Designing a minibinder against a bacterial SGNH/GDSL hydrolase

The surface our binder covers is a patchwork of helices and loops on a bacterial SGNH/GDSL hydrolase family protein, where aromatic rings lie among acidic side chains, arginines and small polar residues. The binder has 78 residues and meets this surface with three helices and a loop.

Target sequence: MLSYLALGDSYTIGEAVAAEGRWPVRLAASLRAQGVPLAEPQILATTGWTTDELSAAMDAATFEPPYDLVSLLIGVNNQYRGRSADEYREEFHRLLARAIALAGGRPGRVLVLSIPDWSVTPFARDSGRDLARIAAELDEFNAVAQEETARAGAAFVDITPISRAHPALLADDGLHPSGAQYALWAEAAMLVARQLLG

Starting binder: MVDWDKLTPEERTILEAFQKALDRGKKNTSLEDLREDLRIFRELRKSARPGDRLGELIIDLRIEWLERRIAEREASEQ

A model of the two together, with the target as the first chain:
């Protein structure tokens, strides 16, 4: 049985969505259906976490490394709180290094998902925030994540276009993805993860 | 505690959006999960970065919402 650790925030713990609707749970189930014996994920994620808050939580957590797959999806809350892309790069770099270490020093066992674009949601419209600025800042953060991931030799799954294409696939809170949208993320991630776990 | 009288118009709009999202998204959350969320957000509040005013406001709003929701649920399950 291969082990899976999922690191992130509300987009990983599945805020406002049942546990079986979380994309890491769907990913593991989908890979098992294809004959890859991936266990249910250990999930370290909570709503609201920024890169540094996830890092602090990892310091306090108990892990059983090496994991055969480690996923990382983080940064929306850095953008939400107005933190700079330069700060995000520094913290993301360190988090990515920690994810690789938890994967036994194997960057080819690390899967980074891009940050979804919450500017398309009713929540964003109600927030009074500049929607075009949100989208542009998320593109900037995602460029950072993609660059750092490529440099480290880890895998990148770009789910941001999925979030933009499906603005109605939302949980009841009008902000977070529904289980149906998470299924689309899990499908995109499965195509990549299948090759990594091969 | 969020001091609503001290919020800027922008902050008030953001927090009202969050409260609406919580009311909708956490409507059917179990009491056990509400209590765990409260523990988590109280811990997060302790590590809040100095100068992250919006982050502090959002965390405080979530804590107050959870406290109220838990009290309502405990009263109804008596």
């Amino acid at each position: 049985m291969l082990s899976y650790l999922a690191l992130g925030d509300s987009y990983t713990i599945g805020e406002a969505v049942a546990a079986e609707g979380r994309w890491p749970v769907r990913l593991a189930a989908s890979l098992r259906a294809q004959g890859v014996p991936l266990a249910e994920p250990q999930i370290l994620a909570t709503t609201g976490w920024t890169t540094d808050e996830l890092s602090a939580a990892m310091d306090a957590a108990t892990f059983e490394p090496p994991y055969d797959l480690v996923s990382l999806l983080i940064g929306v809350n850095n953008q939400y709180r107005g933190r700079s892309a330069d700060e995000y790069r520094e913290e993301f770099h360190r988090l990515l290094a920690r994810a690789i270490a938890l994967a036994g020093g194997r960057p080819g066992r690390v899967l980074v998902l891009s940050i979804p674009d919450w500017s398309v949601t009713p929540f964003a419209r109600d927030s009074g925030r500049d929607l075009a600025r949100i989208a542009a800042e998320l593109d900037e953060f995602n460029a950072v994540a993609q660059e750092e991931t490529a440099r480290a030799g880890a895998a990148f799954v770009d789910i941001t276009p999925i979030s933009r294409a499906h603005p109605a696939l939302l949980a009841d809170d009008g902000l977070h993805p529904s289980g149906a949208q998470y299924a689309l993320w899990a499908e995109a991630a499965m195509l990549v993860a299948r090759q990594l776990l091969g | 505690m969020v001091d609503w009288d001290k919020l800027t118009p922008e902050e008030r709009t953001i927090l009202e959006a969050f409260q609406k999202a919580l009311d909708r998204g956490k409507k059917n959350t179990s009491l056990e999960d509400l209590r765990e969320d409260l523990r988590i957000f109280r811990e997060l509040r302790k590590s809040a970065r100095p100068g992250d005013r919006l982050g502090e406001l959002i965390i405080d709003l979530r804590i107050e919402w959870l406290e109220r929701r838990i009290a309502e649920r405990e009263a109804s399950e008596q």

Every structure and every verdict on binding here is computed, not measured. Each round mutates the current lead, the best binder so far, and compares the variant with it.

1. In helix 1, binder R24 only grazes target D172 and D173. What effect should we expect from R24A? Essentially none on predicted binding, so the starting design stays. Alanine grazes the same aspartates, while binder I14 loses contact with target Y80. The arginine's charge apparently contributes little.

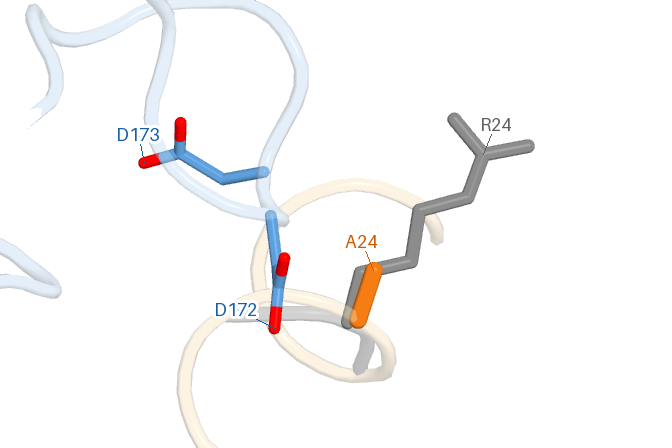
R24A near target D172 and D173, with the old side chain gray, the new one orange and target residues blue. The close-ups each come from a single predicted structure, whose polar contacts are dashed; a bond that most other predictions lack is treated as absent in the text.

2. Binder A21 rests against target F123 and D173, and F41, in helix 2, against target T47. Would a colleague be justified in expecting A21V/F41Y to bind more poorly than the current lead? Yes, far more poorly, by prediction. The variant cannot be placed reliably on the target. Branched valine may crowd a space suited to alanine, though the tyrosine could also be responsible.

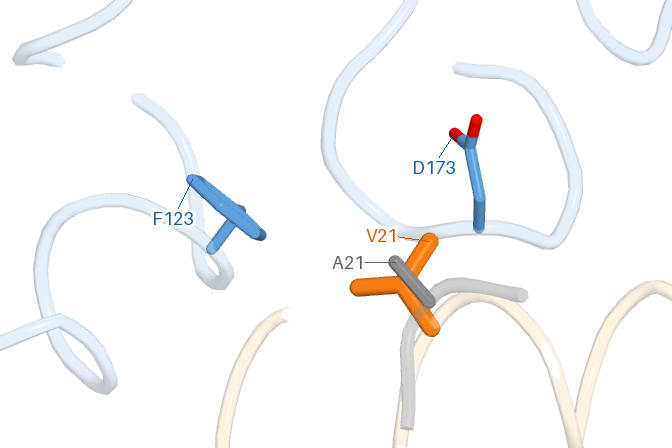
A21V laid onto the earlier design's pose, with target F123 and D173.

3. Return to binder R24, at the fringe of target D172 and D173. True or false: R24M would outperform the current lead? False, it is predicted to fall far behind, with no dependable binding arrangement. Since alanine is tolerated, lost charge alone is an unlikely cause, and the contacts offer no explanation.

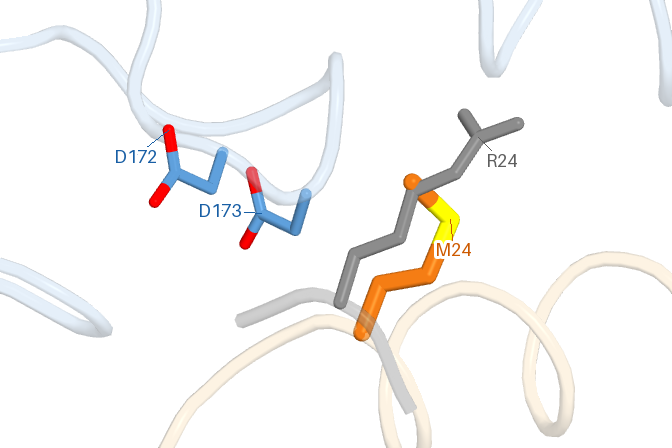
R24M with target D172 and D173.

4. Binder I40, in helix 2, lies against target T46, and L54, in helix 3, against target Y80. Does I40N/L54F favor binding or disfavor it? It favors predicted binding, and this variant becomes the current lead. N40 still meets T46, while F54 reaches target R129 as well as Y80. Elsewhere, binder I14 gains target S127 and binder L44 loses target W49. An aromatic ring plausibly suits tyrosine and arginine neighbors, and asparagine a polar threonine, but we cannot divide the credit.

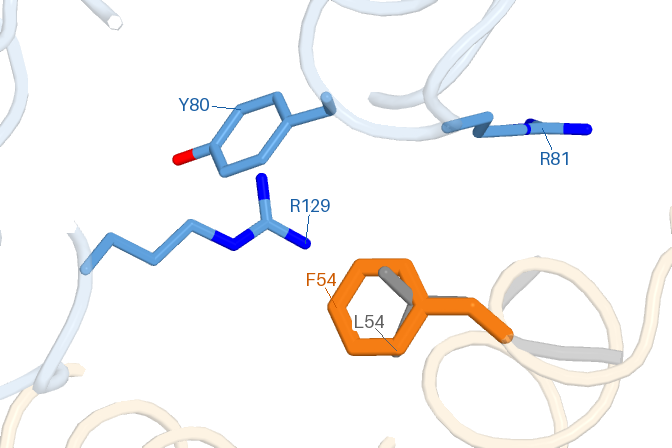
L54F with target Y80, R81 and R129.

5. In helix 1, binder I14 touches target S127 and R129, and A17 touches target F123 and D126. Is I14Q/A17L a stronger or weaker binder than the current lead? Much weaker, as modeled. Q14 hydrogen-bonds to target Y80 and the backbone of S127, and L17 adds contact with S127, but neither Q14 nor binder F54 packs against R129. The new hydrogen bonds may not repay the lost packing and the cost of stripping water from an amide, or leucine may be too bulky here.

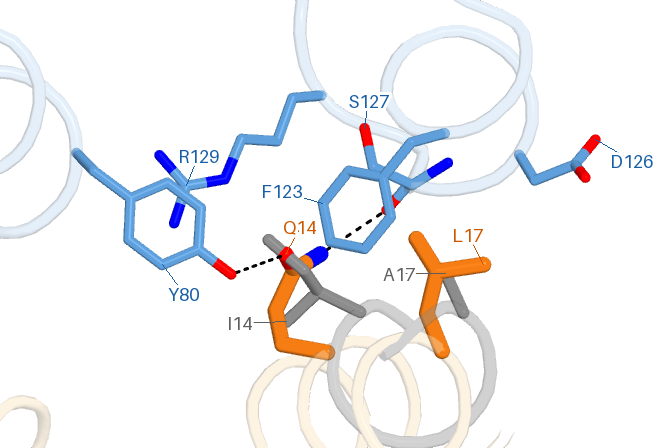
I14Q/A17L with target Y80, F123, D126, S127 and R129.

6. Along the same helix, binder T13 sits against target S127, and A21 against target F123 and D173. What should T13H/A21I do to binding? It is expected to diminish it greatly, and no convincing complex emerges. Both variants with a branched side chain at position 21 fare badly, which suggests limited room, although each carries a second mutation.

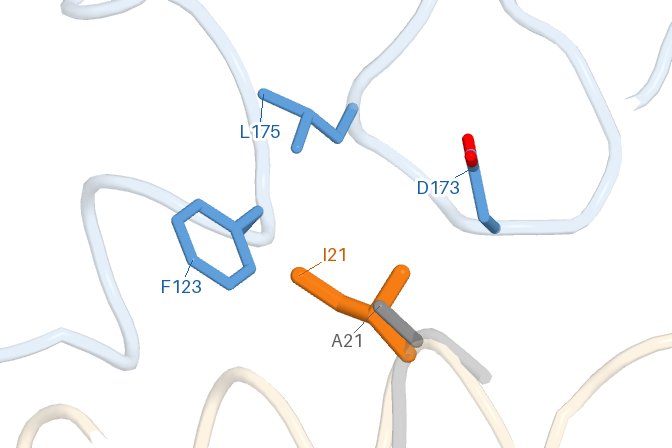
A21I laid onto the earlier design's pose, with target F123, D173 and L175.

7. Binder F18, also in helix 1, nestles against target Y80 and F123. Is it true, as a colleague might suppose, that F18Y binds more poorly? No, predicted binding is comparable, and the lead is unchanged. Tyrosine keeps F123 but gives up Y80, so packing against Y80 from this position seems dispensable.

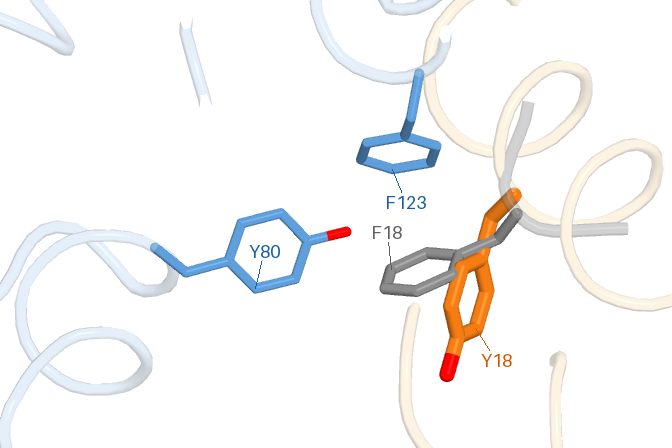
F18Y with target Y80 and F123.

8. Binder E10, in helix 1, scarcely reaches target S127, while R62, in helix 3, forms a salt bridge with target E15. True or false: E10H/R62E would beat the current lead? False, its computed binding is far worse, and its position on the target is uncertain. Reversing the charge at 62 probably turns attraction to E15 into repulsion, though the histidine may contribute.

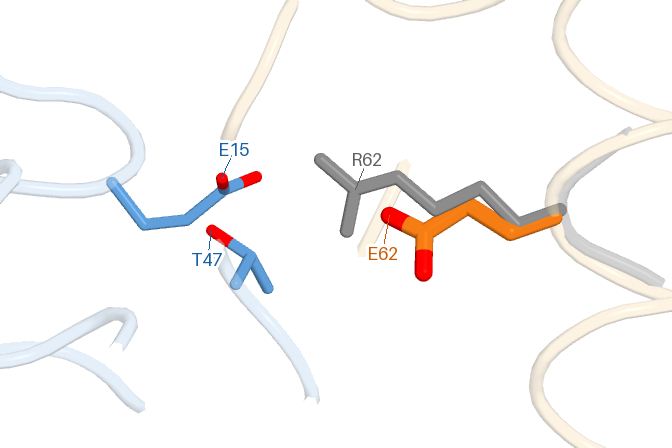
R62E laid onto the earlier design's pose, with target E15 and T47.

9. Binder G25, in helix 1, brushes target A16, D172 and D173, and F41 leans on target T47. Does G25A/F41T favor or disfavor binding? The prediction strongly disfavors it. A25 settles against D173 and binder L44 regains target W49, but T41 makes no lasting contact. Losing the ring's broad surface may outweigh those gains, or the added methyl at 25 may be unwelcome.

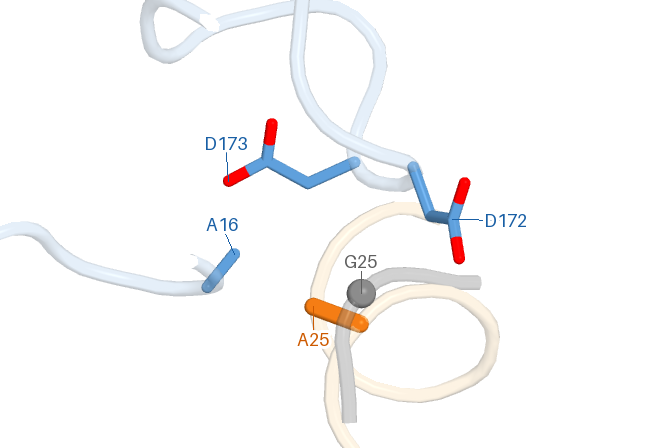
G25A with target A16, D172 and D173.

10. Binder K20, in helix 1, makes a salt bridge with target D126, while I59, in helix 3, only skims target R81. Is K20E/I59L stronger or weaker than the current lead? It is predicted to be far weaker, with no trustworthy placement. Glutamate facing aspartate is the likelier cause, though leucine could alter how the binder's helices fit together.

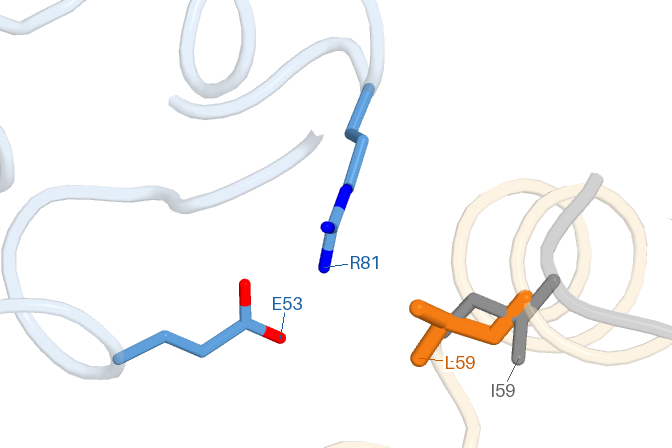
I59L with target E53 and R81.

11. Binder K20 pairs with target D126. Binder R49, in the loop, forms salt bridges with target D52, E87 and E91 while lying against the like-charged target R83. What do we expect of K20R/R49D? A large drop in predicted binding, and the model finds no clear way to seat the variant. K20R preserves its charge, so suspicion falls mainly on placing aspartate in an acidic cluster.

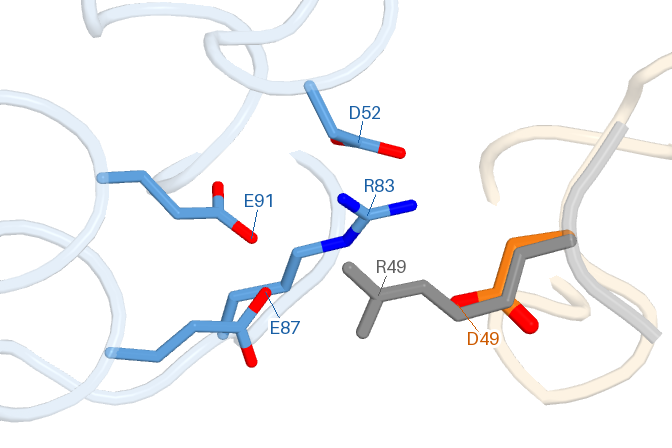
R49D laid onto the earlier design's pose, with target D52, R83, E87 and E91.

12. Binder L44, in helix 2, rests on target E53. Suppose a colleague says L44H binds more poorly: do we agree? No, it is predicted to bind more strongly, and it joins I40N/L54F in the current lead. Histidine fits against target G48, W49 and E53 and hydrogen-bonds to E53, while binder F54 trades target R129 for R81. This mutation stands alone and earns the credit, probably because a flat, polar ring can both pack and offer the carboxylate a partner.

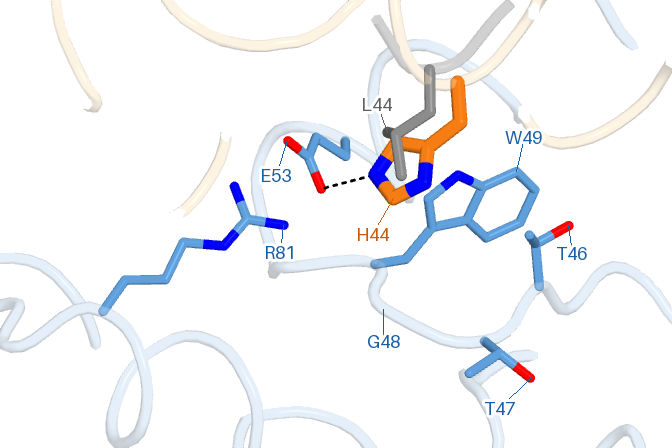
L44H with target T46, T47, G48, W49, E53 and R81.

13. The binder's own D52, in the loop, forms salt bridges with target R81 and R83. True or false: D52Y would outperform the current lead? False, it is predicted to do far worse, and its bound arrangement is unresolved. Bulky, neutral tyrosine presumably cannot replace a compact negative charge beside these arginines.

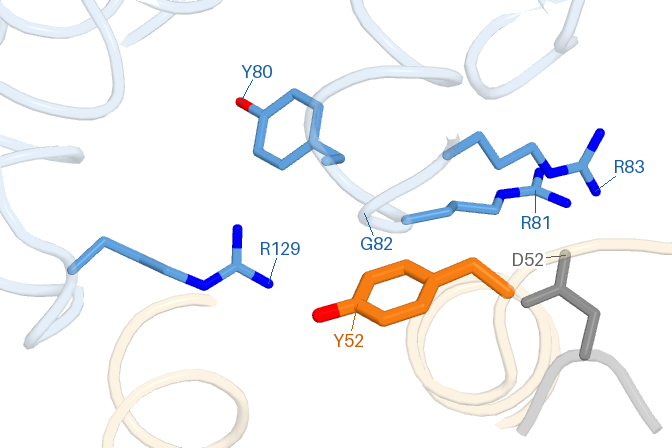
Binder D52Y laid onto the earlier design's pose, with target Y80, R81, G82, R83 and R129.

14. In helix 3, binder F54 contacts target Y80 and R81, while E56 has no consistent target partner. Does F54L/E56N favor binding or disfavor it? It heavily disfavors modeled binding. Leucine keeps Y80 but loses R81, and N56 still has no partner, although binder I58 picks up Y80 and binder R49 packs against target R83. Reduced packing at 54 or a less stable helix with asparagine might matter, but the contacts do not settle it.

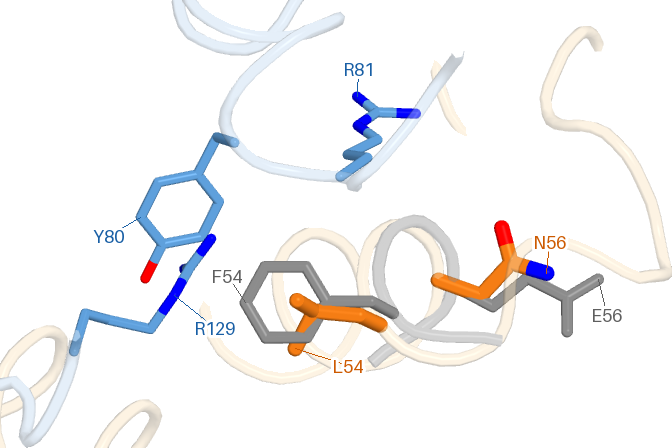
F54L/E56N with target Y80, R81 and R129.

15. Binder F18 touches target Y80 and F123, and F54 touches target Y80 and R81. Is F18E/F54L stronger or weaker? Neither: it is predicted to be about on par, so the lead stays. E18 hydrogen-bonds to Y80 and retains F123, while L54 only grazes the target. Binder I58 gains Y80, and binder I14 loses target R129. Either glutamate compensates for the smaller residue at 54, or F54L costs little and E56N explains much of the previous round.

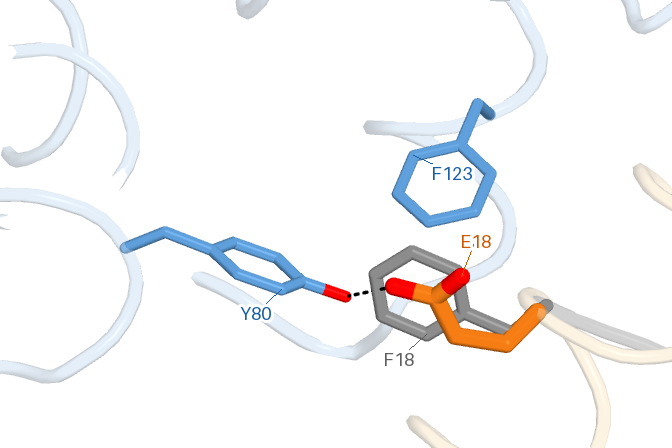
F18E with target Y80 and F123.

16. Binder S47, in helix 2, lightly brushes target E53 and A56, and binder D52 pairs with target R81 and R83. What is the expected effect of S47T/D52P? Greatly diminished predicted binding, with no reliable picture of the complex. As with D52Y, losing the negative charge is a plausible cause, though proline may also distort the loop and S47T is not tested alone.

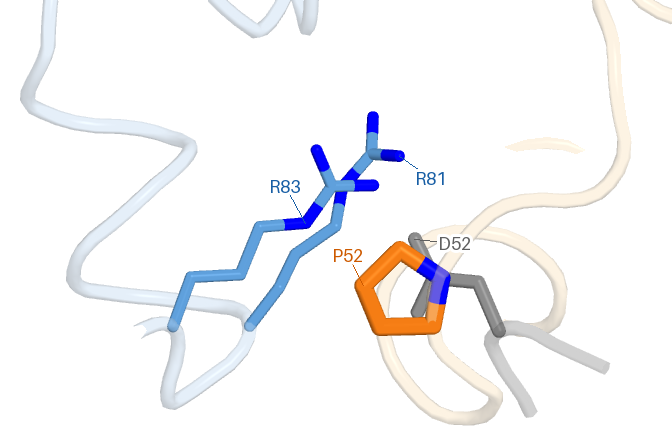
Binder D52P laid onto the earlier design's pose, with target R81 and R83.

The best design in the series is the lead from round 12. It carries I40N/L44H/L54F and is predicted to bind far better than the start.

Final binder: MVDWDKLTPEERTILEAFQKALDRGKKNTSLEDLREDLRNFREHRKSARPGDRFGELIIDLRIEWLERRIAEREASEQ

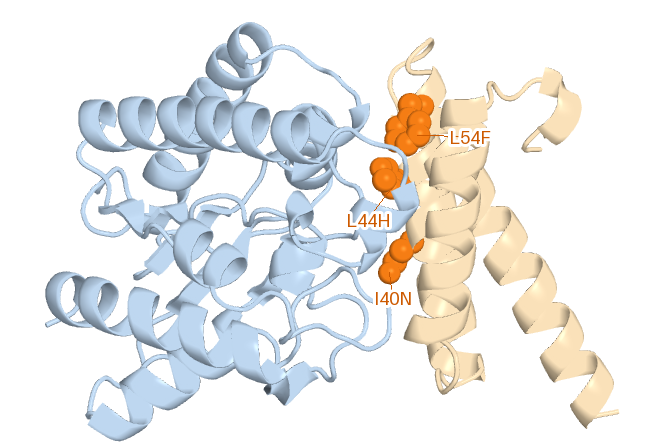
The final complex, with the target pale blue, the binder pale orange and the side chains changed by I40N/L44H/L54F as orange spheres.

What, then, does this target want? The predictions favor matched charges: an acidic residue at binder position 52 for target R81 and R83, and basic residues at 20 for target D126, at 49 for target D52, E87 and E91, and at 62 for target E15. Binder K26 also pairs with E15 but is never varied.

They also favor rings in particular places. Histidine at binder position 44, combining packing with a hydrogen bond to target E53, has the clearest support. Phenylalanine at 41 covers target T46 and T47, and at 54 it meets target Y80 and R81, though the evidence for both comes from paired mutations. Position 18 is more forgiving, with every side chain tried keeping contact with target F123.

Finally, the predictions favor keeping isoleucine at binder position 14 and alanine at 17 and 21. They argue against added bulk at those alanines, methionine at 24, and any mutation that removes or reverses a well-paired charge.